Side-chain changes in a minibinder designed against a phosphoglycerate mutase

The target was a phosphoglycerate mutase from Acetobacteraceae, with the sequence: MDNQFLVALARHPAVRDALGRCYGRADMMLDAGWEQVADGMKAVMRGIGCEVIFTSPATRCRLVAQRIATALGLEIRVDGRLHELDFGRWEGMLWQDVPRPALDAWARDVEGFTFPEGENGRALRARVGAFWDDIVRQGRACAVVTHGGPLRLMHALARGDVAPLLAKPPPMGSVHVMQAHAHRACDAGKDISGMAVPSLT

The starting design was a minibinder of 86 residues: SKSNEELVELIHLLKERLAKLIKELPKMDGLSKIKYYKSARAYQNFATKLIEKIKKEGGNKEKIEELESIIKTYEKLIKRVLRSPS

In silico complex, binder last:
Amino acid sequence: MDNQFLVALARHPAVRDALGRCYGRADMMLDAGWEQVADGMKAVMRGIGCEVIFTSPATRCRLVAQRIATALGLEIRVDGRLHELDFGRWEGMLWQDVPRPALDAWARDVEGFTFPEGENGRALRARVGAFWDDIVRQGRACAVVTHGGPLRLMHALARGDVAPLLAKPPPMGSVHVMQAHAHRACDAGKDISGMAVPSLT
Amino acid sequence: SKSNEELVELIHLLKERLAKLIKELPKMDGLSKIKYYKSARAYQNFATKLIEKIKKEGGNKEKIEELESIIKTYEKLIKRVLRSPS
């Protein structure tokens, strides 16, 4: 009961010149007006008594997190586990230029398809889960500035659920306050894992 | 026949899913794009198999043309998904 804490989950604002390009690890510039969006997030983070801001290393997340941390006098922590899905050699390509057989292979196994020189959805899920485990262990009011991929997963984790990788993401520039529980998962004597809950639909 | 009734129902389903996907095309990150790509490709592949079946069963030019038109519209949808802003 005393282990409850608030988490502000934020998605970076719109980026410049995305058009139809694939980007995850590729470092995209924020579009004009991002400062006003960040200031709106700041008000929410102040309202929950945020003690620390975690951010993806991507410039589009770090600039937002740094502006808010500076304004509120908060500790900022850059965490590589908060990166967007790494599309590897597809980074920077127009989506229309990705070969259709490769898109078909990904569609056939969304969790297991590994982008050439990138990662797969299973790896994204694992690193986001590890990050979430660490913040629930700390149990401090915090904010997380990250991307659509990680946020799909973290919204479900905050509710005690499992989301498919293809769940709808929160909008760019949004911030949502979630109540989380600082808790150590213990499955000794419980057969929850035996229910074969898939990590993706 | 029962096979013909199933075909008509499947063509209706393909049209309904197409209309739903068209209504749901917002700005899309990569995981959203593959979601809609996966659905559209599955329906294209299914329609292609229906055409093969119809041809083996004596053909029905009108239904084949209808399915070919549906496949082309799904292809336009795929192109729109891939071109949508990220």
């Amino acid at each position: 009961m005393d282990n409850q804490f608030l988490v502000a989950l934020a998605r970076h604002p719109a980026v410049r010149d995305a058009l139809g390009r694939c980007y995850g690890r590729a470092d995209m510039m924020l579009d004009a007006g991002w400062e006003q969006v960040a200031d709106g997030m700041k008000a929410v983070m102040r309202g929950i008594g945020c003690e620390v801001i975690f951010t993806s290393p991507a410039t589009r997340c770090r600039l937002v997190a740094q502006r808010i941390a500076t304004a509120l006098g908060l500790e900022i922590r850059v965490d590589g586990r908060l990166h967007e899905l790494d599309f590897g050699r597809w980074e920077g390509m127009l989506w229309q230029d990705v070969p259709r057989p490769a898109l078909d292979a990904w569609a056939r196994d969304v969790e297991g398809f590994t982008f050439p020189e990138g990662e797969n959805g299973r790896a994204l899920r694992a690193r986001v889960g590890a990050f979430w485990d660490d913040i629930v262990r700390q149990g401090r009011a915090c904010a997380v500035v990250t991307h659509g991929g990680p946020l799909r997963l973290m919204h479900a984790l905050a509710r005690g659920d499992v989301a498919p990788l293809l769940a709808k993401p929160p909008p760019m520039g949004s911030v949502h306050v979630m109540q989380a529980h600082a808790h150590r998962a213990c499955d000794a004597g419980k057969d929850i894992s035996g229910m074969a809950v898939p990590s993706l639909t | 026949s029962k096979s013909n009734e199933e075909l008509v129902e499947l063509i209706h389903l393909l049209k309904e899913r197409l209309a739903k996907l068209i209504k749901e095309l917002p700005k899309m990150d990569g995981l959203s794009k593959i979601k809609y790509y996966k659905s559209a490709r599955a329906y294209q592949n299914f329609a292609t198999k229906l055409i093969e079946k119809i041809k083996k069963e004596g053909g029905n030019k009108e239904k084949i043309e209808e399915l070919e038109s549906i496949i082309k519209t799904y292809e336009k949808l795929i192109k729109r998904v891939l071109r949508s802003p990220s």

The site comprised a helical stretch of the target from Trp95 to Ala107, a pair of arginines (Arg11 and Arg152), and loops carrying Leu19 to Tyr23, Glu84 to Phe87, and Leu166. The binder met it with its second and third helices, the loop preceding the second, and its C-terminal tail. All structures and binding outcomes described here were predicted by a model rather than measured. Each round altered the best design so far, termed the parent.

Round 1 introduced G59E/R83K. The binder's Gly59 lay in a loop without lasting target contact, while its Arg83, in the third helix, rested against the target's Gln96. The predicted consequence was essentially unchanged binding, and the starting design remained the parent. Glu59 stayed clear of the target and Lys83 still met Gln96, suggesting that either long, basic side chain could serve there.

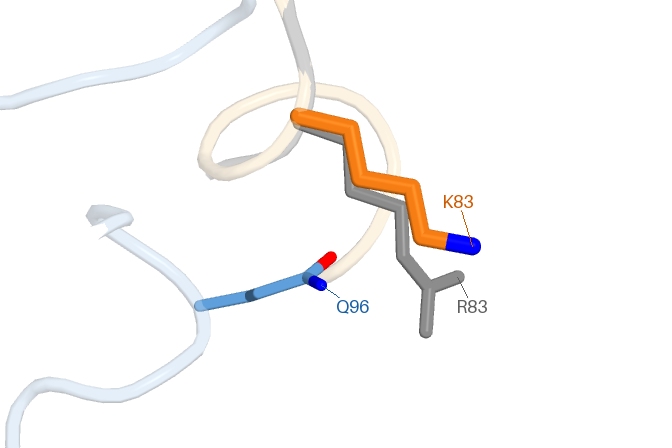
R83K beside Gln96, with the old side chain in gray, the new one in orange and target residues in blue. The close-ups each come from a single predicted structure, whose polar contacts are dashed; a bond that most other predictions lack is treated as absent in the text.

Round 2 tested G30A/L82K. Gly30, in the second helix, grazed the target's Phe87, Trp95 and Trp106, and Leu82, in the third, packed against its Trp95, Gln96 and Leu103. The pair appeared highly unfavorable to predicted binding and was discarded. Ala30 pressed against Phe87 and Trp95. Lys82 kept the leucine's neighbors and hydrogen-bonded to the backbone of the target's Val98, but brought a positive charge into a largely nonpolar patch near Arg100, a plausible penalty. The binder's Asp29 also lost its salt bridge to Arg11.

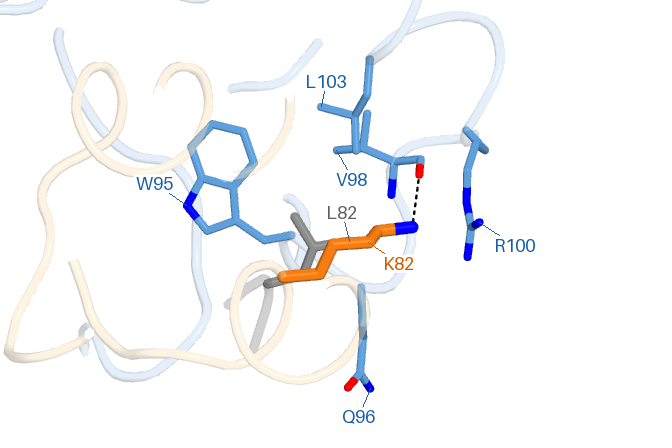
L82K among the target's Trp95, Gln96, Val98, Arg100 and Leu103.

Round 3 combined L31V/S84P. Leu31, in the second helix, lay against the target's Leu85 and Arg152, while Ser84, in the tail, brushed its Leu19 and Gly20. With these changes on the binder, computed binding fell far below the parent's. The binder shifted, Val31 meeting Phe87 and Trp106 and Pro84 meeting Gly20, and its Asp29 and Ser32 both lost their bonds to Arg152. The shorter, branched valine may have seated the helix differently, although the rigid proline could also have contributed.

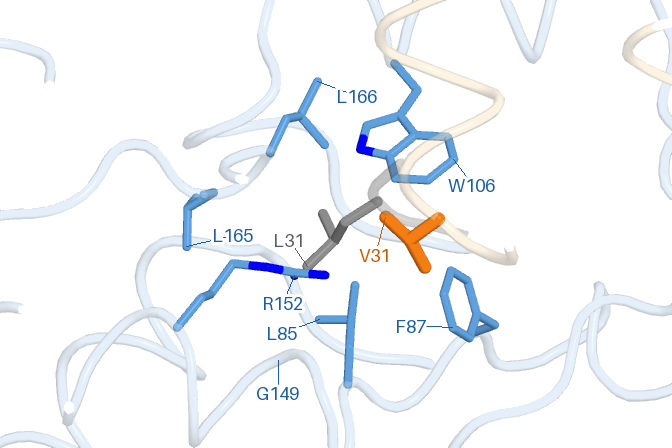
L31V with the target's Leu85, Phe87, Trp106 and Arg152.

Round 4 made K33V/K38L in the second helix. Lys33 lay against the target's Trp95, and Lys38 both touched Ala107 and hydrogen-bonded to its backbone. Owing to these changes, the modelled complex weakened, and the parent was kept. Both new residues retained the packing partners, but leucine had no side-chain donor for the hydrogen bond, which may explain part of the decline. The binder's Ser86 also lost hydrogen bonds to the target's Leu19 and Arg21.

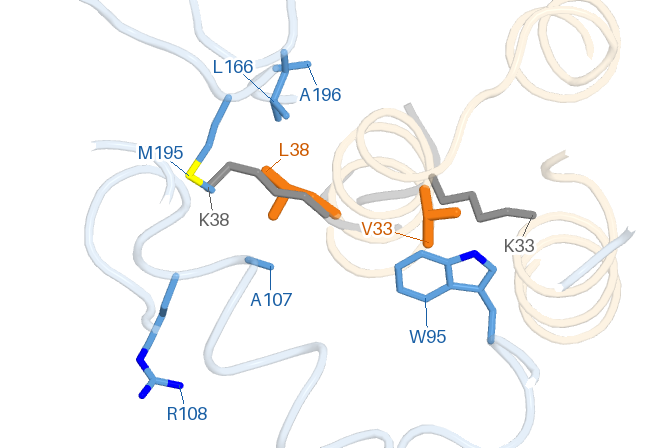
K38L and K33V near the target's Ala107 and Trp95.

Round 5 introduced K38W/P85R, replacing the lysine bonded to the target's Ala107 and a tail proline that lightly touched its Leu19. The predicted consequence was much weaker binding. Trp38 spread over the target's Asp104, Ala107 and Arg108 without the backbone hydrogen bond, and Arg85 only skimmed Ala14 and Leu19. The binder's Ser32 lost Arg152, and its Lys35 left Leu166. As in round 4, added nonpolar surface seemed a poor exchange for the lysine's bond, though neither round isolated position 38.

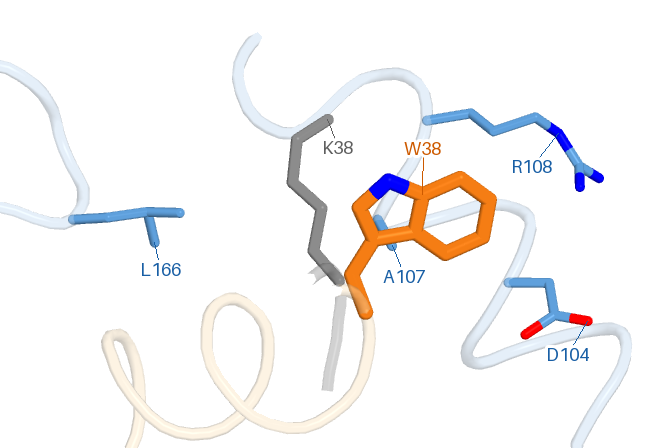
K38W beside the target's Asp104, Ala107 and Arg108.

Round 6 tested I34F/L82I. Ile34, in the second helix, sat against the target's Leu103, Trp106 and Ala107, and Leu82 against its Trp95, Gln96 and Leu103. In the model, the pair proved strongly unfavorable to binding. Ile82 kept the same partners, whereas Phe34 lay against Trp95 and Trp106, and the binder's Asp29 lost both its salt bridges, to Arg11 and Arg152. The ring may have been too bulky to let the helix settle as before.

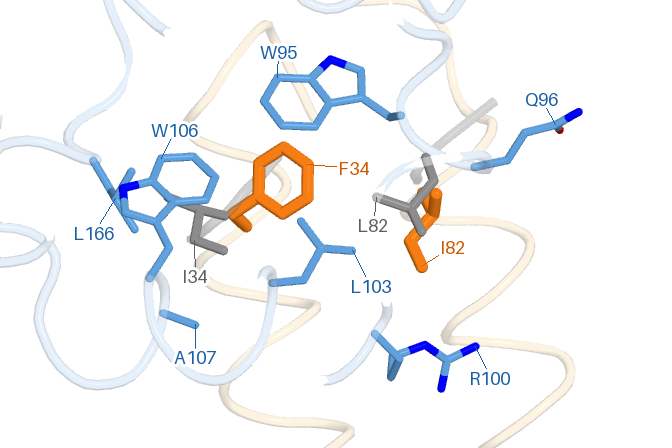
L82I and I34F with the target's Trp95, Gln96, Leu103, Trp106 and Ala107.

Round 7 combined K35Y/Y37N in the second helix. Lys35 rested on the target's Leu166, while Tyr37 packed against its Arg100, Leu103 and Asp104 and hydrogen-bonded to the last of these. Predicted binding dropped sharply relative to the parent. The model could not place the binder reliably, so no new contacts could be assigned. Asparagine was probably too short to replace the tyrosine, but the new ring at position 35 may have shared responsibility.

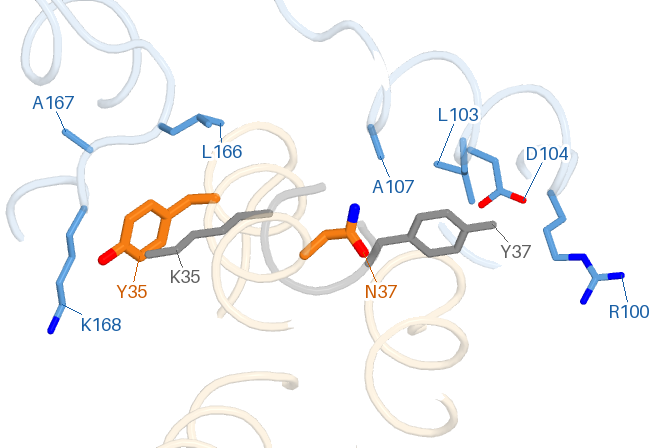
Y37N and K35Y near the target's Arg100, Leu103, Asp104 and Leu166.

Round 8 made Y37F/R41L. Both original residues engaged the target's Asp104 from the second helix, Tyr37 by a hydrogen bond and Arg41 by a salt bridge. With the two replaced, the computed complex weakened greatly. Phe37 still packed against Arg100 and Leu103 but lacked the hydroxyl, and Leu41 scarcely reached Asp104. Leaving that carboxylate without either polar partner was the likely cost, and links to Arg11 and Arg152 were lost as well.

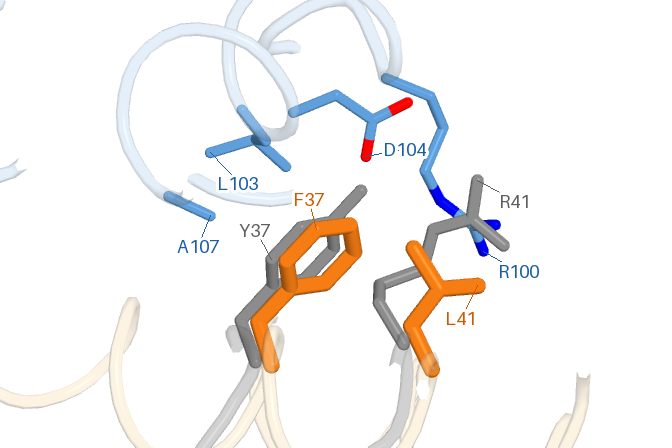
Y37F and R41L with the target's Arg100, Leu103, Asp104 and Ala107.

Round 9 introduced I34F/S84D, altering the isoleucine against the target's Leu103, Trp106 and Ala107 and the serine beside its Leu19 and Gly20. The expected consequence was a large loss of binding. Asp84 remained peripheral. Phe34 again lay against Trp95 and Trp106, and the binder's Asp29 again lost Arg152, as did Ser32. This recurrence with a different accompanying change pointed toward the phenylalanine as the disruption.

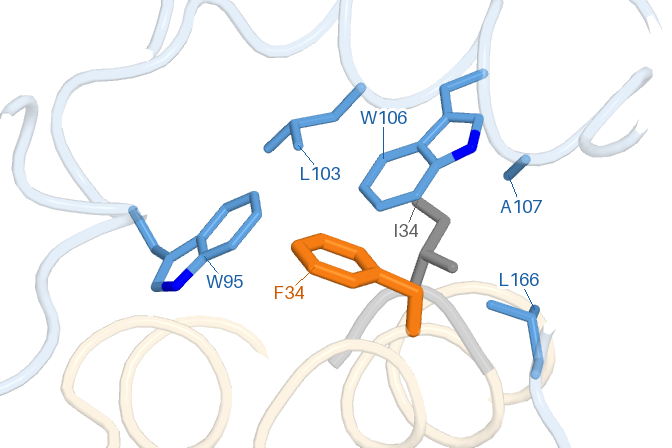
I34F among the target's Trp95, Leu103, Trp106 and Ala107.

Round 10 tested L13N/A42K, in the first and second helices respectively. Neither Leu13 nor Ala42 made sustained contact with the target. The pair appeared favorable to predicted binding, and this design became the parent. Asn13 and Lys42 were likewise out of contact, so the interface did not explain the gain.

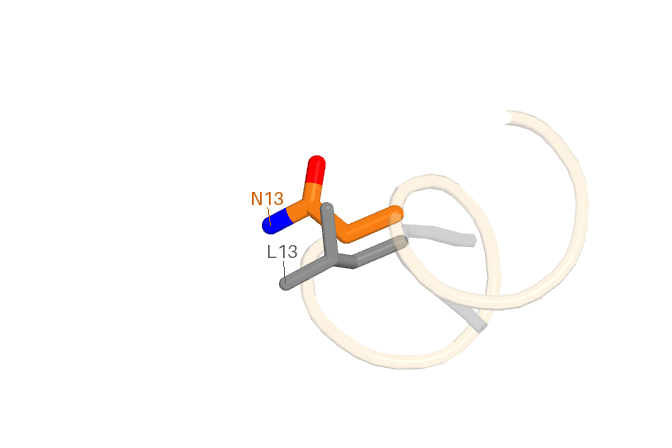
L13N, with no target residue close enough to be drawn.

Round 11 combined E75R/L82Y in the third helix. Glu75 formed a salt bridge with the target's Arg100, and Leu82 occupied the patch of Trp95, Gln96 and Leu103. Computed binding fell far below that of the new parent, and no dependable bound arrangement emerged. Arginine would have set like charges against each other, and tyrosine may have crowded the patch, but the two effects could not be separated.

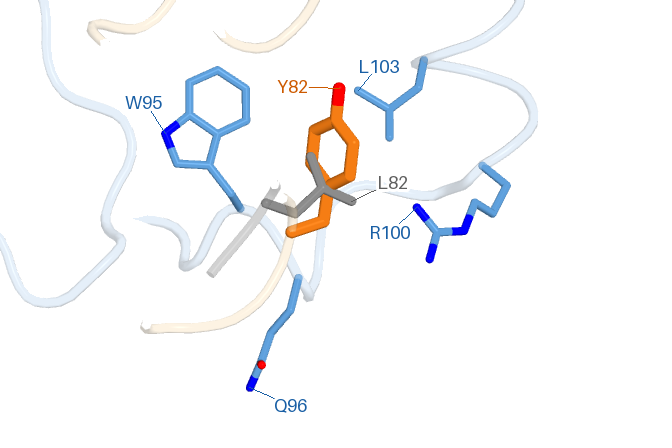
L82Y beside the target's Trp95, Gln96, Arg100 and Leu103.

Round 12 made R41M/L82K, replacing the arginine paired with the target's Asp104 and the leucine against its Trp95, Gln96 and Leu103. Owing to this pair, the predicted complex weakened severely. Met41 only grazed Arg100 and Asp104. Lys82 hydrogen-bonded to the backbones of Gln96 and Val98 but no longer packed on Trp95. The new bonds apparently could not compensate for the lost salt bridge and nonpolar contact.

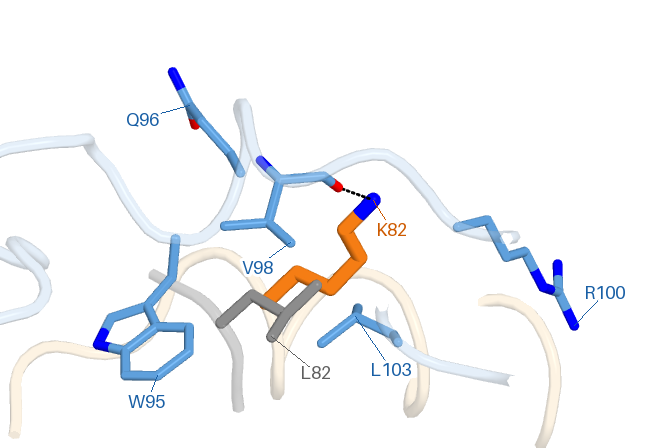
L82K with the target's Trp95, Gln96, Val98 and Leu103.

Round 13 introduced Y37M/S84D. In this parent, Tyr37 covered the target's Arg100, Leu103, Asp104 and Ala107 and retained its hydrogen bond to Asp104, while Ser84 brushed Leu19 and Gly20. The modelled consequence was far weaker binding, with the binder's placement too uncertain to interpret. Methionine offered neither ring nor hydroxyl, a plausible cause, although Asp84 had now featured in two steep declines.

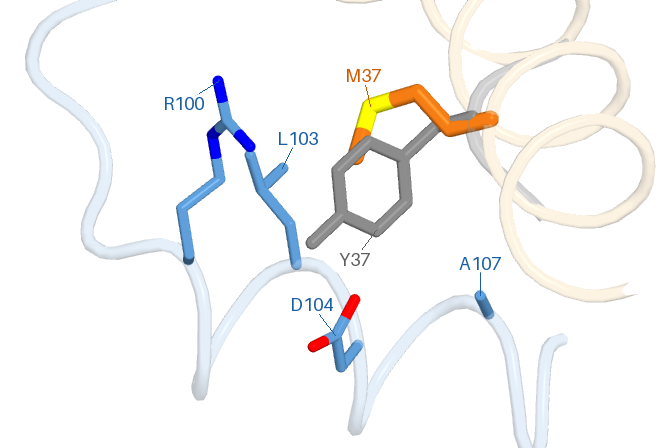
Y37M near the target's Arg100, Leu103, Asp104 and Ala107.

Round 14 tested L31Q/P85F. Leu31 packed against the target's Leu85 and Arg152, and Pro85 lightly touched its Leu19 and Gly20. The combination seemed very unfavorable to predicted binding. Gln31 hydrogen-bonded to the target's Glu84 and Arg152, and Phe85 reached Trp95. However, the binder's Ser32 lost its bond to Arg152, and its Ser86 those to Arg21 and Tyr23. The new contacts may have come at the expense of the seating of both helix and tail.

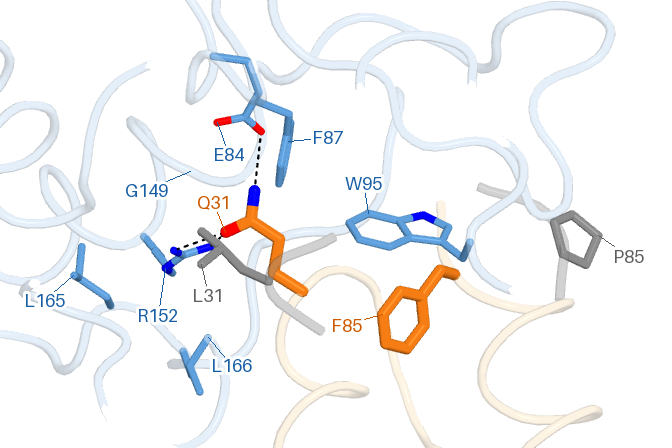
L31Q and P85F with the target's Glu84, Phe87, Trp95 and Arg152.

Round 15 combined L14I/S84R. Leu14, in the first helix, had no persistent target contact, and Ser84 skimmed the target's Leu19 and Gly20. With these changes on the binder, predicted binding rose above the parent's, and both were carried forward. Ile14 stayed away from the target, and Arg84 touched the same loop just as lightly. The contacts offered no explanation, and neither change could be credited alone.

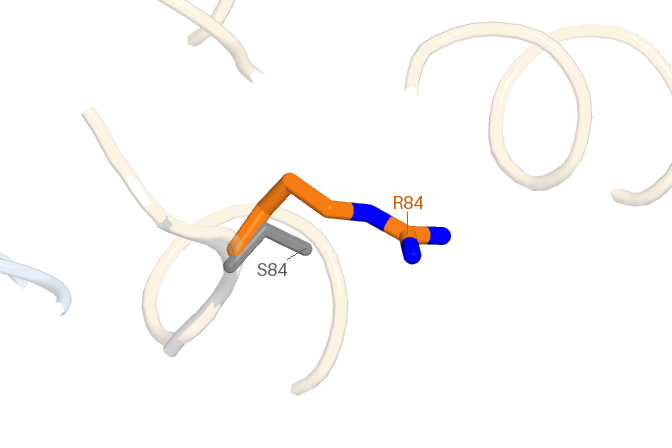
S84R, with no target residue near enough to be shown.

Round 16 made S32T/E75K. Ser32, in the second helix, hydrogen-bonded to the target's Arg152, and Glu75 paired with its Arg100. As a result of the changes, the computed complex weakened, and the parent stood. Thr32 preserved the hydrogen bond, whereas Lys75 made no steady contact. The lost salt bridge was thus the likelier cause, consistent with the charge reversal in round 11.

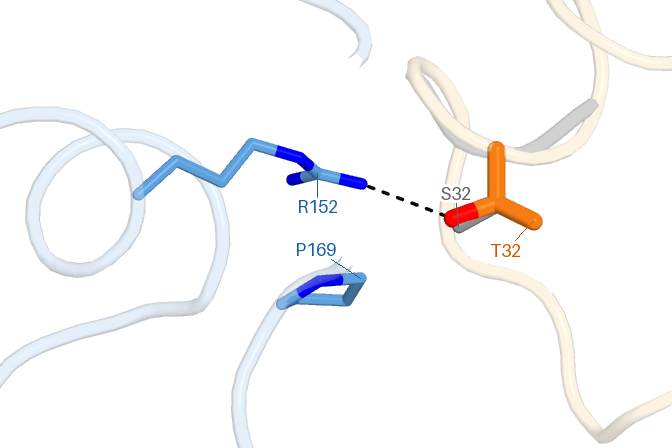
S32T beside the target's Arg152 and Pro169.

Round 17 introduced Y37D/S86N. Tyr37 lay along the target's helix, bonded to Asp104. The terminal Ser86 packed on the target's Tyr23 and hydrogen-bonded to Leu19, Arg21, Tyr23 and Trp95. The predicted consequence was a large fall in binding. Asp37 formed a salt bridge with Arg100 but gave up the ring's packing, and the binder's Glu75 lost that same arginine. Asn86 held Tyr23 and Trp95 but not Leu19 or Arg21. The new ion pair probably just displaced an existing one while other contacts were sacrificed.

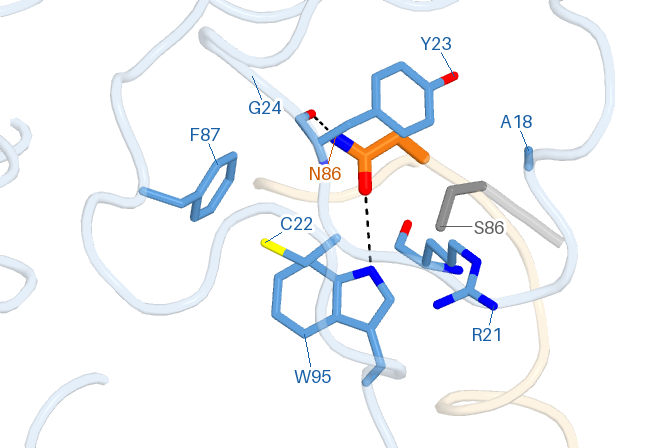
S86N among the target's Ala18, Arg21, Tyr23 and Trp95.

The best design was that of round 15, which carried L13N/L14I/A42K/S84R and was predicted to bind better than the start, with a confidently modelled interface. Its sequence was: SKSNEELVELIHNIKERLAKLIKELPKMDGLSKIKYYKSARKYQNFATKLIEKIKKEGGNKEKIEELESIIKTYEKLIKRVLRRPS

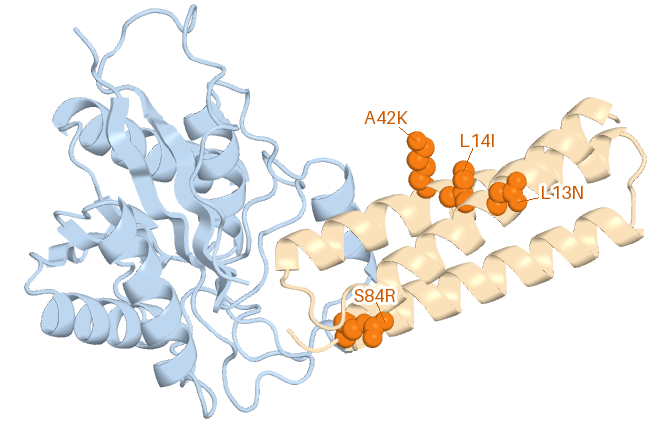
The final complex, with the target in pale blue, the binder in pale orange and the side chains that differ from the start as orange spheres.

The predictions favored keeping the starting interface, with gains arising only from changes at or beyond its edge. Because changes came in pairs, the preferences at individual positions remained inferences. The favored binder had aliphatic side chains of moderate size at Leu31, Ile34 and Leu82, facing the target's Leu85, Trp106 and the Trp95 and Leu103 patch respectively. Tyr37 supplied both a ring and a hydroxyl, and all its replacements accompanied large predicted losses. Around these lay complementary polar groups: the binder's Asp29 for Arg11 and Arg152, a small hydroxyl at position 32 for Arg152, Arg41 for Asp104, Glu75 for Arg100, Lys38 for the Ala107 backbone, and Ser86 for the loop from Leu19 to Tyr23.

The predictions argued against aromatic bulk at position 34, replacing the leucines at 31 and 82 even with close relatives, nonpolar residues at 38 and 41, a positive charge at 75, and disturbing Pro85 or Ser86. New hydrogen bonds or aromatic contacts were not favored where they displaced the existing ones.